User: The target is PRELI domain containing protein 3B: MKIWTSEHVFDHPWETVTTAAMQKYPNPMNPSVVGVDVLDRHIDASGKLHSHRLLSTEWGLPSIVKSIIGAARTKTYVQEHSVVDPVAKTMELKSTNISFTNMVSVDERLIYKPHPQDSEKTVLTQEAIITVKGVSLGSYLEGLMASTISSNANKGREAMEWVIHKLNAEIEELTASARGSIRTPMAAAAFVEK

The starting binder is a nanobody: EVQLVESGGGVVQPGGSLRLSCAASGFTFSFSYMYWYRQAAGIERELIARIGWGISTNYVDSVKGRFTISRDNSENTMYLQMNSLRAEDTGLYYCAKAYLFDKPRENLDIWGQGTLVTVSS

This is the structural model for those sequences.
Amino acid sequence: MKIWTSEHVFDHPWETVTTAAMQKYPNPMNPSVVGVDVLDRHIDASGKLHSHRLLSTEWGLPSIVKSIIGAARTKTYVQEHSVVDPVAKTMELKSTNISFTNMVSVDERLIYKPHPQDSEKTVLTQEAIITVKGVSLGSYLEGLMASTISSNANKGREAMEWVIHKLNAEIEELTASARGSIRTPMAAAAFVEK
Amino acid sequence: EVQLVESGGGVVQPGGSLRLSCAASGFTFSFSYMYWYRQAAGIERELIARIGWGISTNYVDSVKGRFTISRDNSENTMYLQMNSLRAEDTGLYYCAKAYLFDKPRENLDIWGQGTLVTVSS
């Protein structure tokens, strides 16, 4: 069992980061995410937004992992439960793999909160618990998977910045072209502006 | 059924004030971005103010410092406080919404009837 943790600060308000997280897929930084299915979405009695999603990935698995499972390329599934609390201003995501559970378990928890010292910033904390089962080099493989998780977390943060940039650009276009258009398509907006 | 009902319009002198309301029903108001648009005669609708489902607000330059957008999630109502009104503010005022999980673009699928604001001496 290996525990990986990370902390990251976005230079963006919590509402913006939370909105970007809900709109994260698809993006060019995470091409292996090939499907996102919303299985359930509801507001609970305390006003929190719950989303249950199924993520479909087409892994380019590390060569060592491919050798163990005997598959060149595999479609895998991750279940995700997210909760947005608008009163406490928290977004929590919990995910686990539901493929290959006899060989590997990866449990992740992400928490987005406003920065305690700057409300224009957001803190993301991440934890992953990795367990490789039934092989003699389990601790070594857990270490390689933690490195892969760290690399994927960096790509995920780049994806968040890309989505946030698009959100902010749309707001700027709307406020800059108040006289010119209400329902400008992105292509038409780019044409009109440039 | 999603419904947006604007109210609070009227006739006011230049320099006067009005408060508009947008009563919302049939959707999750607390997780929606909300917008005010206005339409003067012979002109397309224009965005004037936006409020996030949190606390973020955005205004066009022509209304900054004069208009204040706000919301009350317990009443499913958005407001527009209009101060220092000018003749150029005359028009039909509409509210609109977009969910936080919609793509970042203008959402114009649902409109109310609007509320008329007339600024005249």

Where do they meet?

Model: Numbering runs sequentially along each chain, without an antibody scheme. The binder's F31 rests on a hydrophobic patch of target I43, L49, V84 and P86. Binder Y33 and CDR2 hydrogen-bond to a target helix at E15 and T19, while CDR3 meets M22, Q23 and R41. Binder L47, R50 and V60 lie along another target helix, around I171 to A178. All structures and binding effects here are computed, not measured.

User: Binder N58, in CDR2, grazes target I171. Is changing N to G at position 58 predicted to strengthen or weaken binding?

Model: It is predicted to weaken it greatly, so the start remains the working design. No reliable pose emerges, leaving no contacts to interpret. Glycine may make this stretch too flexible.

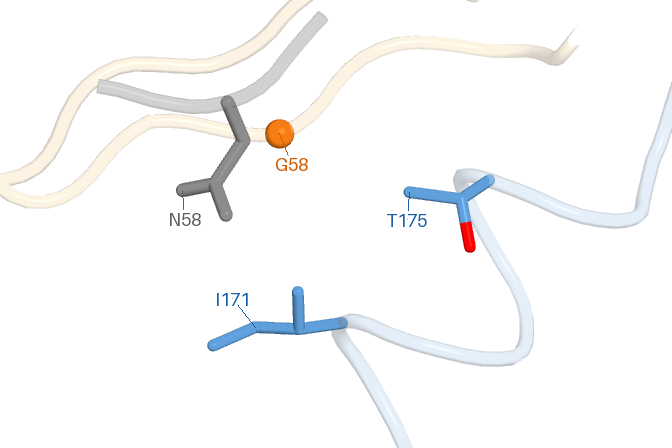
N to G at position 58 with target I171 and T175, showing the old side chain in gray, the new in orange and target residues in blue. In every panel, a dashed line is a polar contact in that particular model; a bond that most other predictions lack is treated as absent in the text.

User: Binder I55, in CDR2, brushes target E15 and K89, while L108, in CDR3, has no consistent contact. Is I to G at position 55, with L to A at position 108, favourable or unfavourable?

Model: Favourable in the prediction, and this becomes the working design. G55 only skims E15, but the pose shifts and binder S56 gains a backbone hydrogen bond to it. Glycine may let the loop settle around that carboxylate, though neither change is assessed alone.

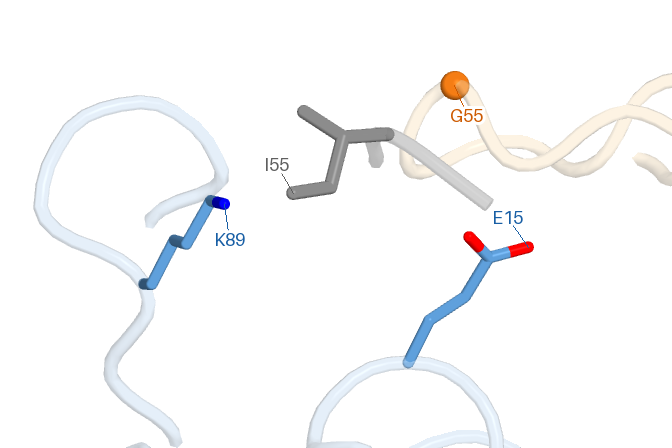
I to G at position 55, with target E15 and K89.

User: Binder D102, in CDR3, lightly contacts target M22, Y25, V36, V38, R41 and R53. Summarise the consequence of D to A at position 102.

Model: Reduced predicted binding, so the change is dropped. The binder moves, A102 merely grazes target V192, and binder Y33 loses its hydrogen bond to E15. The aspartate's negative charge may help position the loop near the target's arginines.

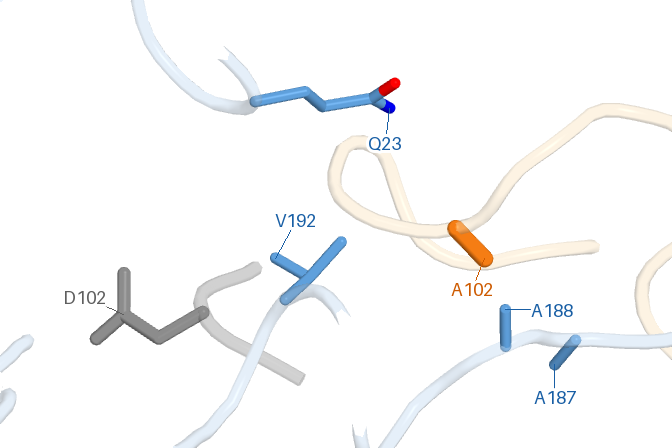
D to A at position 102 with target Q23 and V192, the old binder overlaid on the new pose.

User: Binder Y99 just reaches target Q23. Suppose Y to L at position 99 comes with D to G at position 102, replacing that same aspartate. What happens?

Model: Binding is expected to weaken greatly, and neither change stays. In the shifted pose both new residues brush target F191, G102 also brushes Q23, and binder L100 loses its backbone hydrogen bond to Q23. CDR3 probably loses its seating, through either change or both.

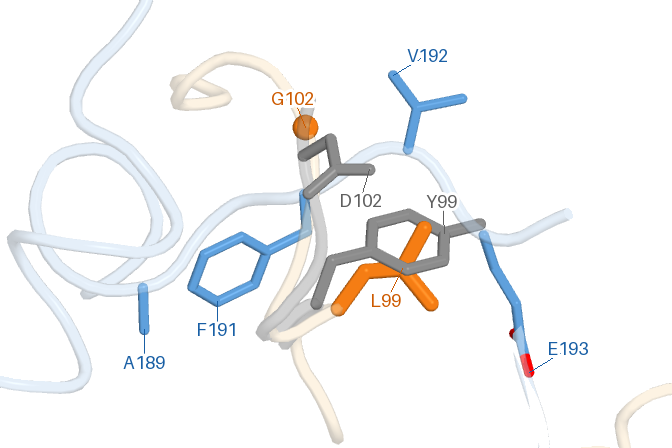
Y to L at position 99 and D to G at position 102 with target A189, F191, V192 and E193, the old binder overlaid on the new pose.

User: Binder F31, in CDR1, sits against target I43, L49, V84 and P86. Does F to W at position 31 leave affinity intact?

Model: No, predicted affinity drops, so F31 stays. Tryptophan reaches the same residues but the pose moves, suggesting that the patch accommodates the larger ring less comfortably.

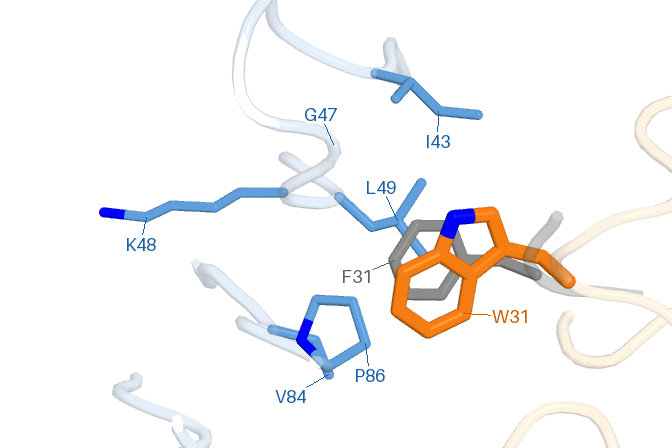
F to W at position 31, with target I43, L49, V84 and P86.

User: Binder F101, in CDR3, now leans on target R41 and L49. Does F to W at position 101 strengthen or weaken binding?

Model: It is predicted to strengthen it, and joins the working design. W101 keeps both contacts and adds target M22, although binder W53 loses its backbone hydrogen bond to E15 as the pose adjusts. The broader ring probably spans the methionine, leucine and arginine side chains better.

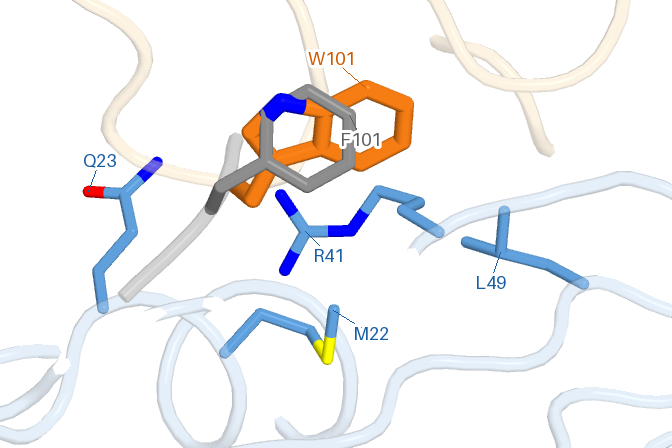
F to W at position 101, with target M22, Q23, R41 and L49.

User: Binder G52, in CDR2, has only glancing contact with target E15. Is G to A at position 52 favourable or unfavourable?

Model: Unfavourable, as modelled, so glycine stays. A52 still grazes E15, but the binder shifts and its Y33 loses the hydrogen bond to that glutamate. Even a methyl group may crowd the loop here.

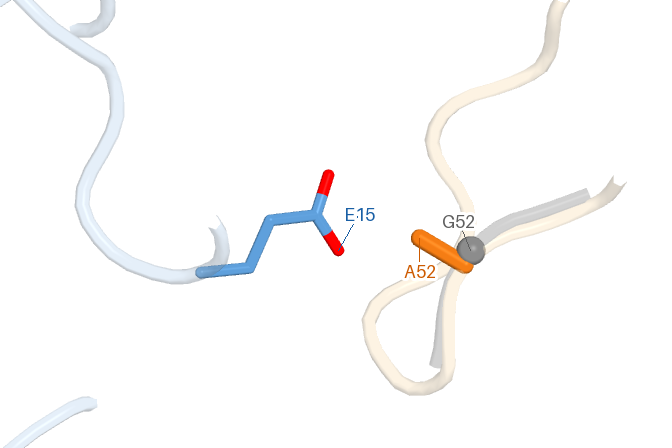
G to A at position 52, with target E15.

User: Binder S56 hydrogen-bonds to target E15 through both backbone and side chain. Sum up the effect of S to H at position 56.

Model: Sharply reduced predicted binding, so serine stays. H56 keeps only the backbone bond, while binder W53 regains its own to E15 in the altered pose. A small hydroxyl seems to meet this carboxylate in a way the bulkier histidine cannot.

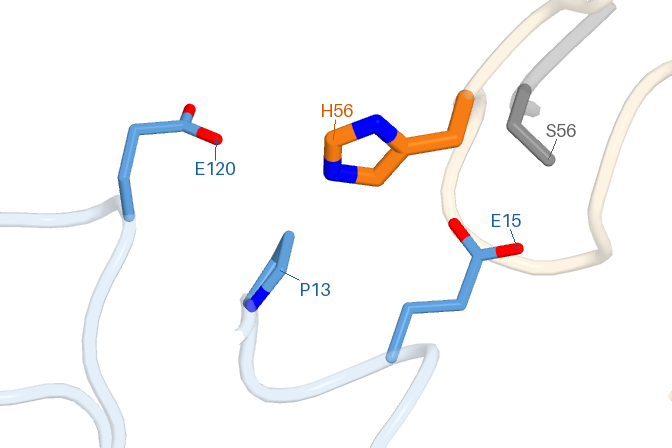
S to H at position 56, with target P13, E15 and E120.

User: Binder F31 covers the hydrophobic patch, and L100 contacts target M22 while its backbone bonds to Q23. What would happen with F to L at position 31 and L to F at position 100?

Model: Predicted binding would fall steeply, so the pair is dropped. The pose shifts, and F100 keeps the old contacts while adding target T18, T19, L49 and V84. L31 retains only I43 and P86. The extra packing apparently cannot replace what is lost.

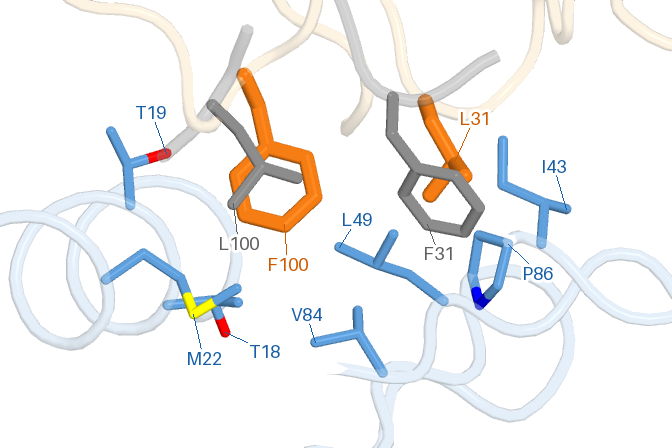
F to L at position 31 and L to F at position 100, with target M22, I43, L49, V84 and P86.

User: Binder W101 lies against target M22, R41 and L49, beside L100 on M22. Does L to F at position 100, with W to F at position 101, preserve affinity?

Model: No, computed affinity drops, and the working design stands. F100 again reaches widely and F101 keeps the tryptophan's partners, but the binder shifts and its F31 loses target V84. F100 may compete with F31 for space, though undoing the tryptophan could itself explain the decline.

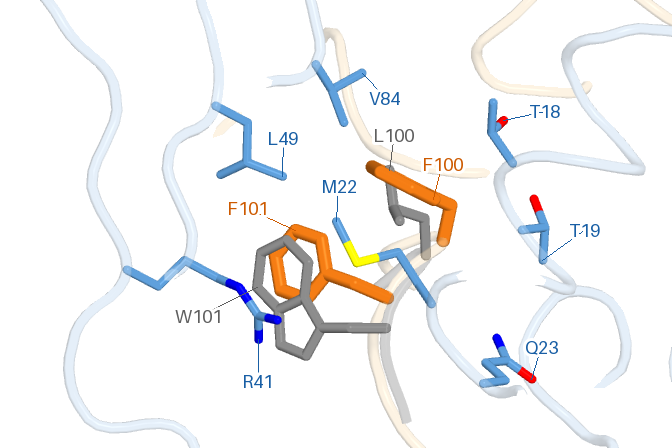
L to F at position 100 and W to F at position 101, with target M22, R41, L49 and V84.

User: Back at the patch under binder F31, is F to L at position 31 alone predicted to strengthen or weaken binding?

Model: It is predicted to weaken it greatly, so F31 stays. L31 holds target L49 and P86 but loses I43 and V84, while binder Y33 gains packing against E15 as the pose moves. With leucine apparently too small and tryptophan too large, phenylalanine looks the closest fit.

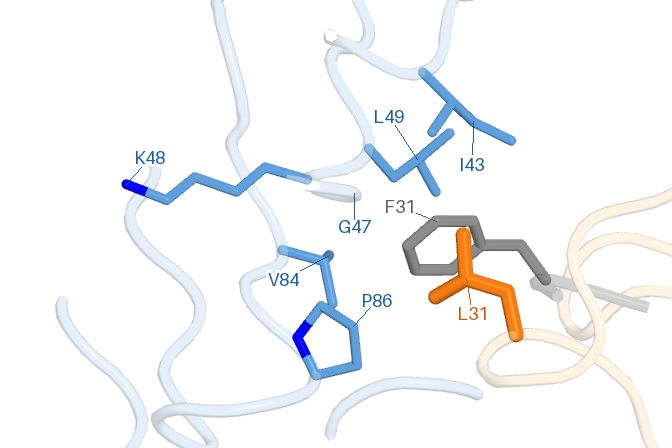
F to L at position 31, with target I43, L49, V84 and P86.

User: Binder T28, in CDR1, rests on target I43. Is T to I at position 28 favourable or unfavourable?

Model: Favourable for predicted binding, and it enters the working design. I28 meets the same residue in an adjusted pose. Replacing a hydroxyl with hydrocarbon plausibly suits this nonpolar partner.

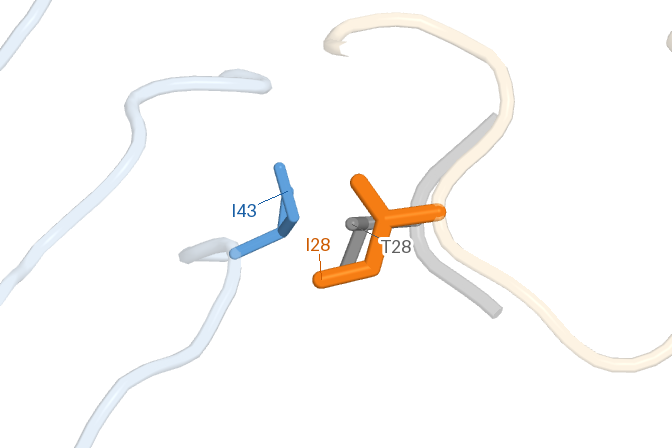
T to I at position 28, with target I43.

User: Nearby, binder S30 skims target I43. What is the consequence of S to G at position 30?

Model: Much reduced binding in the prediction, so serine stays. G30 has no consistent contact, and the binder moves: its V60 gains target L174, while its P104 loses L167 and E170. The faint original contact hardly explains so large an effect, though glycine may loosen CDR1.

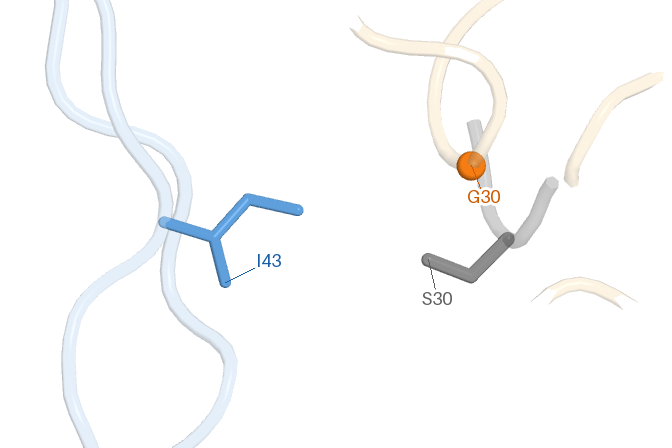
S to G at position 30, with target I43.

User: Binder W53 nestles among target W14, E15, T18 and V84 and hydrogen-bonds to T19, while the backbone of binder G55 now bonds to E15. Suppose a design has W to L at position 53 and G to R at position 55?

Model: Binding is expected to weaken greatly, and neither change is kept. There is no dependable pose. Leucine lacks tryptophan's broad surface and ring NH, and arginine may strain the turn, but their effects cannot be separated.

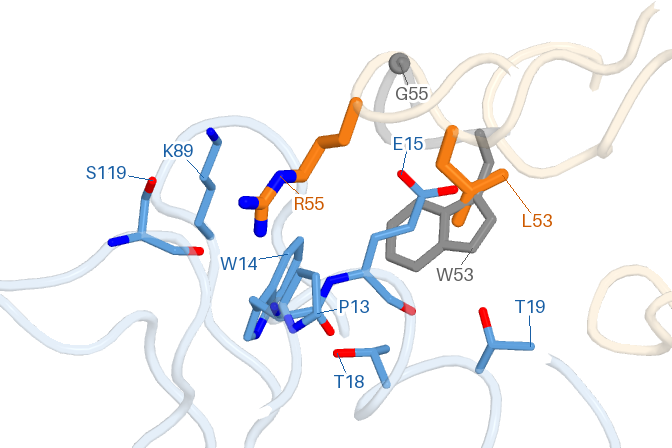
W to L at position 53 and G to R at position 55, overlaid on the earlier pose with target W14, E15, T18 and T19.

User: Binder I28 contacts target I43, and D102 now makes a backbone hydrogen bond to target Q23. Does I to V at position 28, with D to R at position 102, leave affinity intact?

Model: No, predicted affinity drops, so both are set aside. Those contacts persist, but the pose shifts and binder P104 loses target L167. The shorter valine, the charge reversal or both could be responsible.

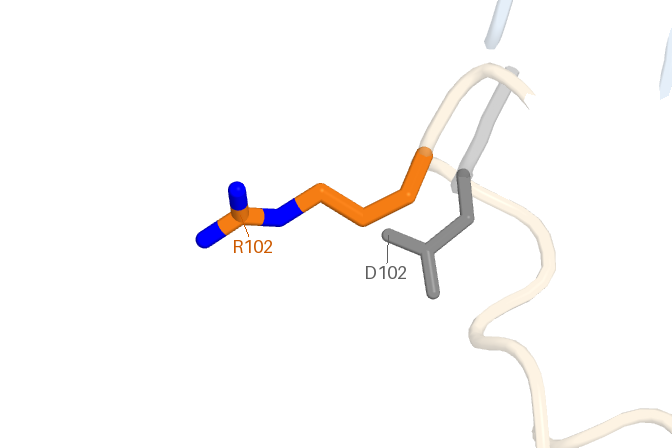
D to R at position 102, with no target residue near enough to draw.

User: Which design ranks best, and what does this target want from a binder?

Model: The best combines T to I at position 28, I to G at position 55, F to W at position 101 and L to A at position 108. It is predicted to bind far better than the start, with a confidently modelled interface.

Its sequence is: EVQLVESGGGVVQPGGSLRLSCAASGFIFSFSYMYWYRQAAGIERELIARIGWGGSTNYVDSVKGRFTISRDNSENTMYLQMNSLRAEDTGLYYCAKAYLWDKPRENADIWGQGTLVTVSS

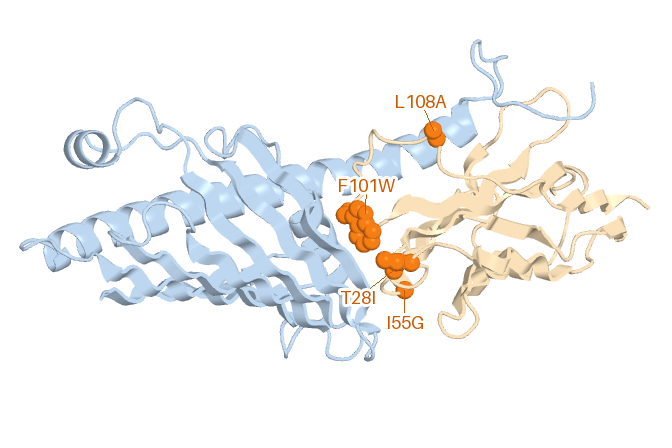
The whole final complex, with the target pale blue, the binder pale orange and side chains that differ from the start as orange spheres.

The predictions favour well-fitted hydrophobic side chains on the binder: isoleucine at 28 against target I43, phenylalanine at 31 on the patch around L49 and V84, and tryptophan at 101 across M22, R41 and L49.

Around target E15 and T19, they favour a compact CDR2 with hydrogen-bond donors: binder glycines at 52, 54 and 55, W53 and the S56 hydroxyl, joined by Y33 from CDR1. Binder L100, D102 and K103 hydrogen-bond to target Q23. Binder L47, R50, N58, V60 and P104 line the target helix running from L167, where binder D61 forms a salt bridge with R179, though most of these positions are never varied.

The predictions disfavour leucine or tryptophan at binder position 31, added bulk at 52 or 56, glycine at 30 or 58, and loss of the aspartate at 102. Even residues with only faint contacts can matter, probably by holding the loops in shape.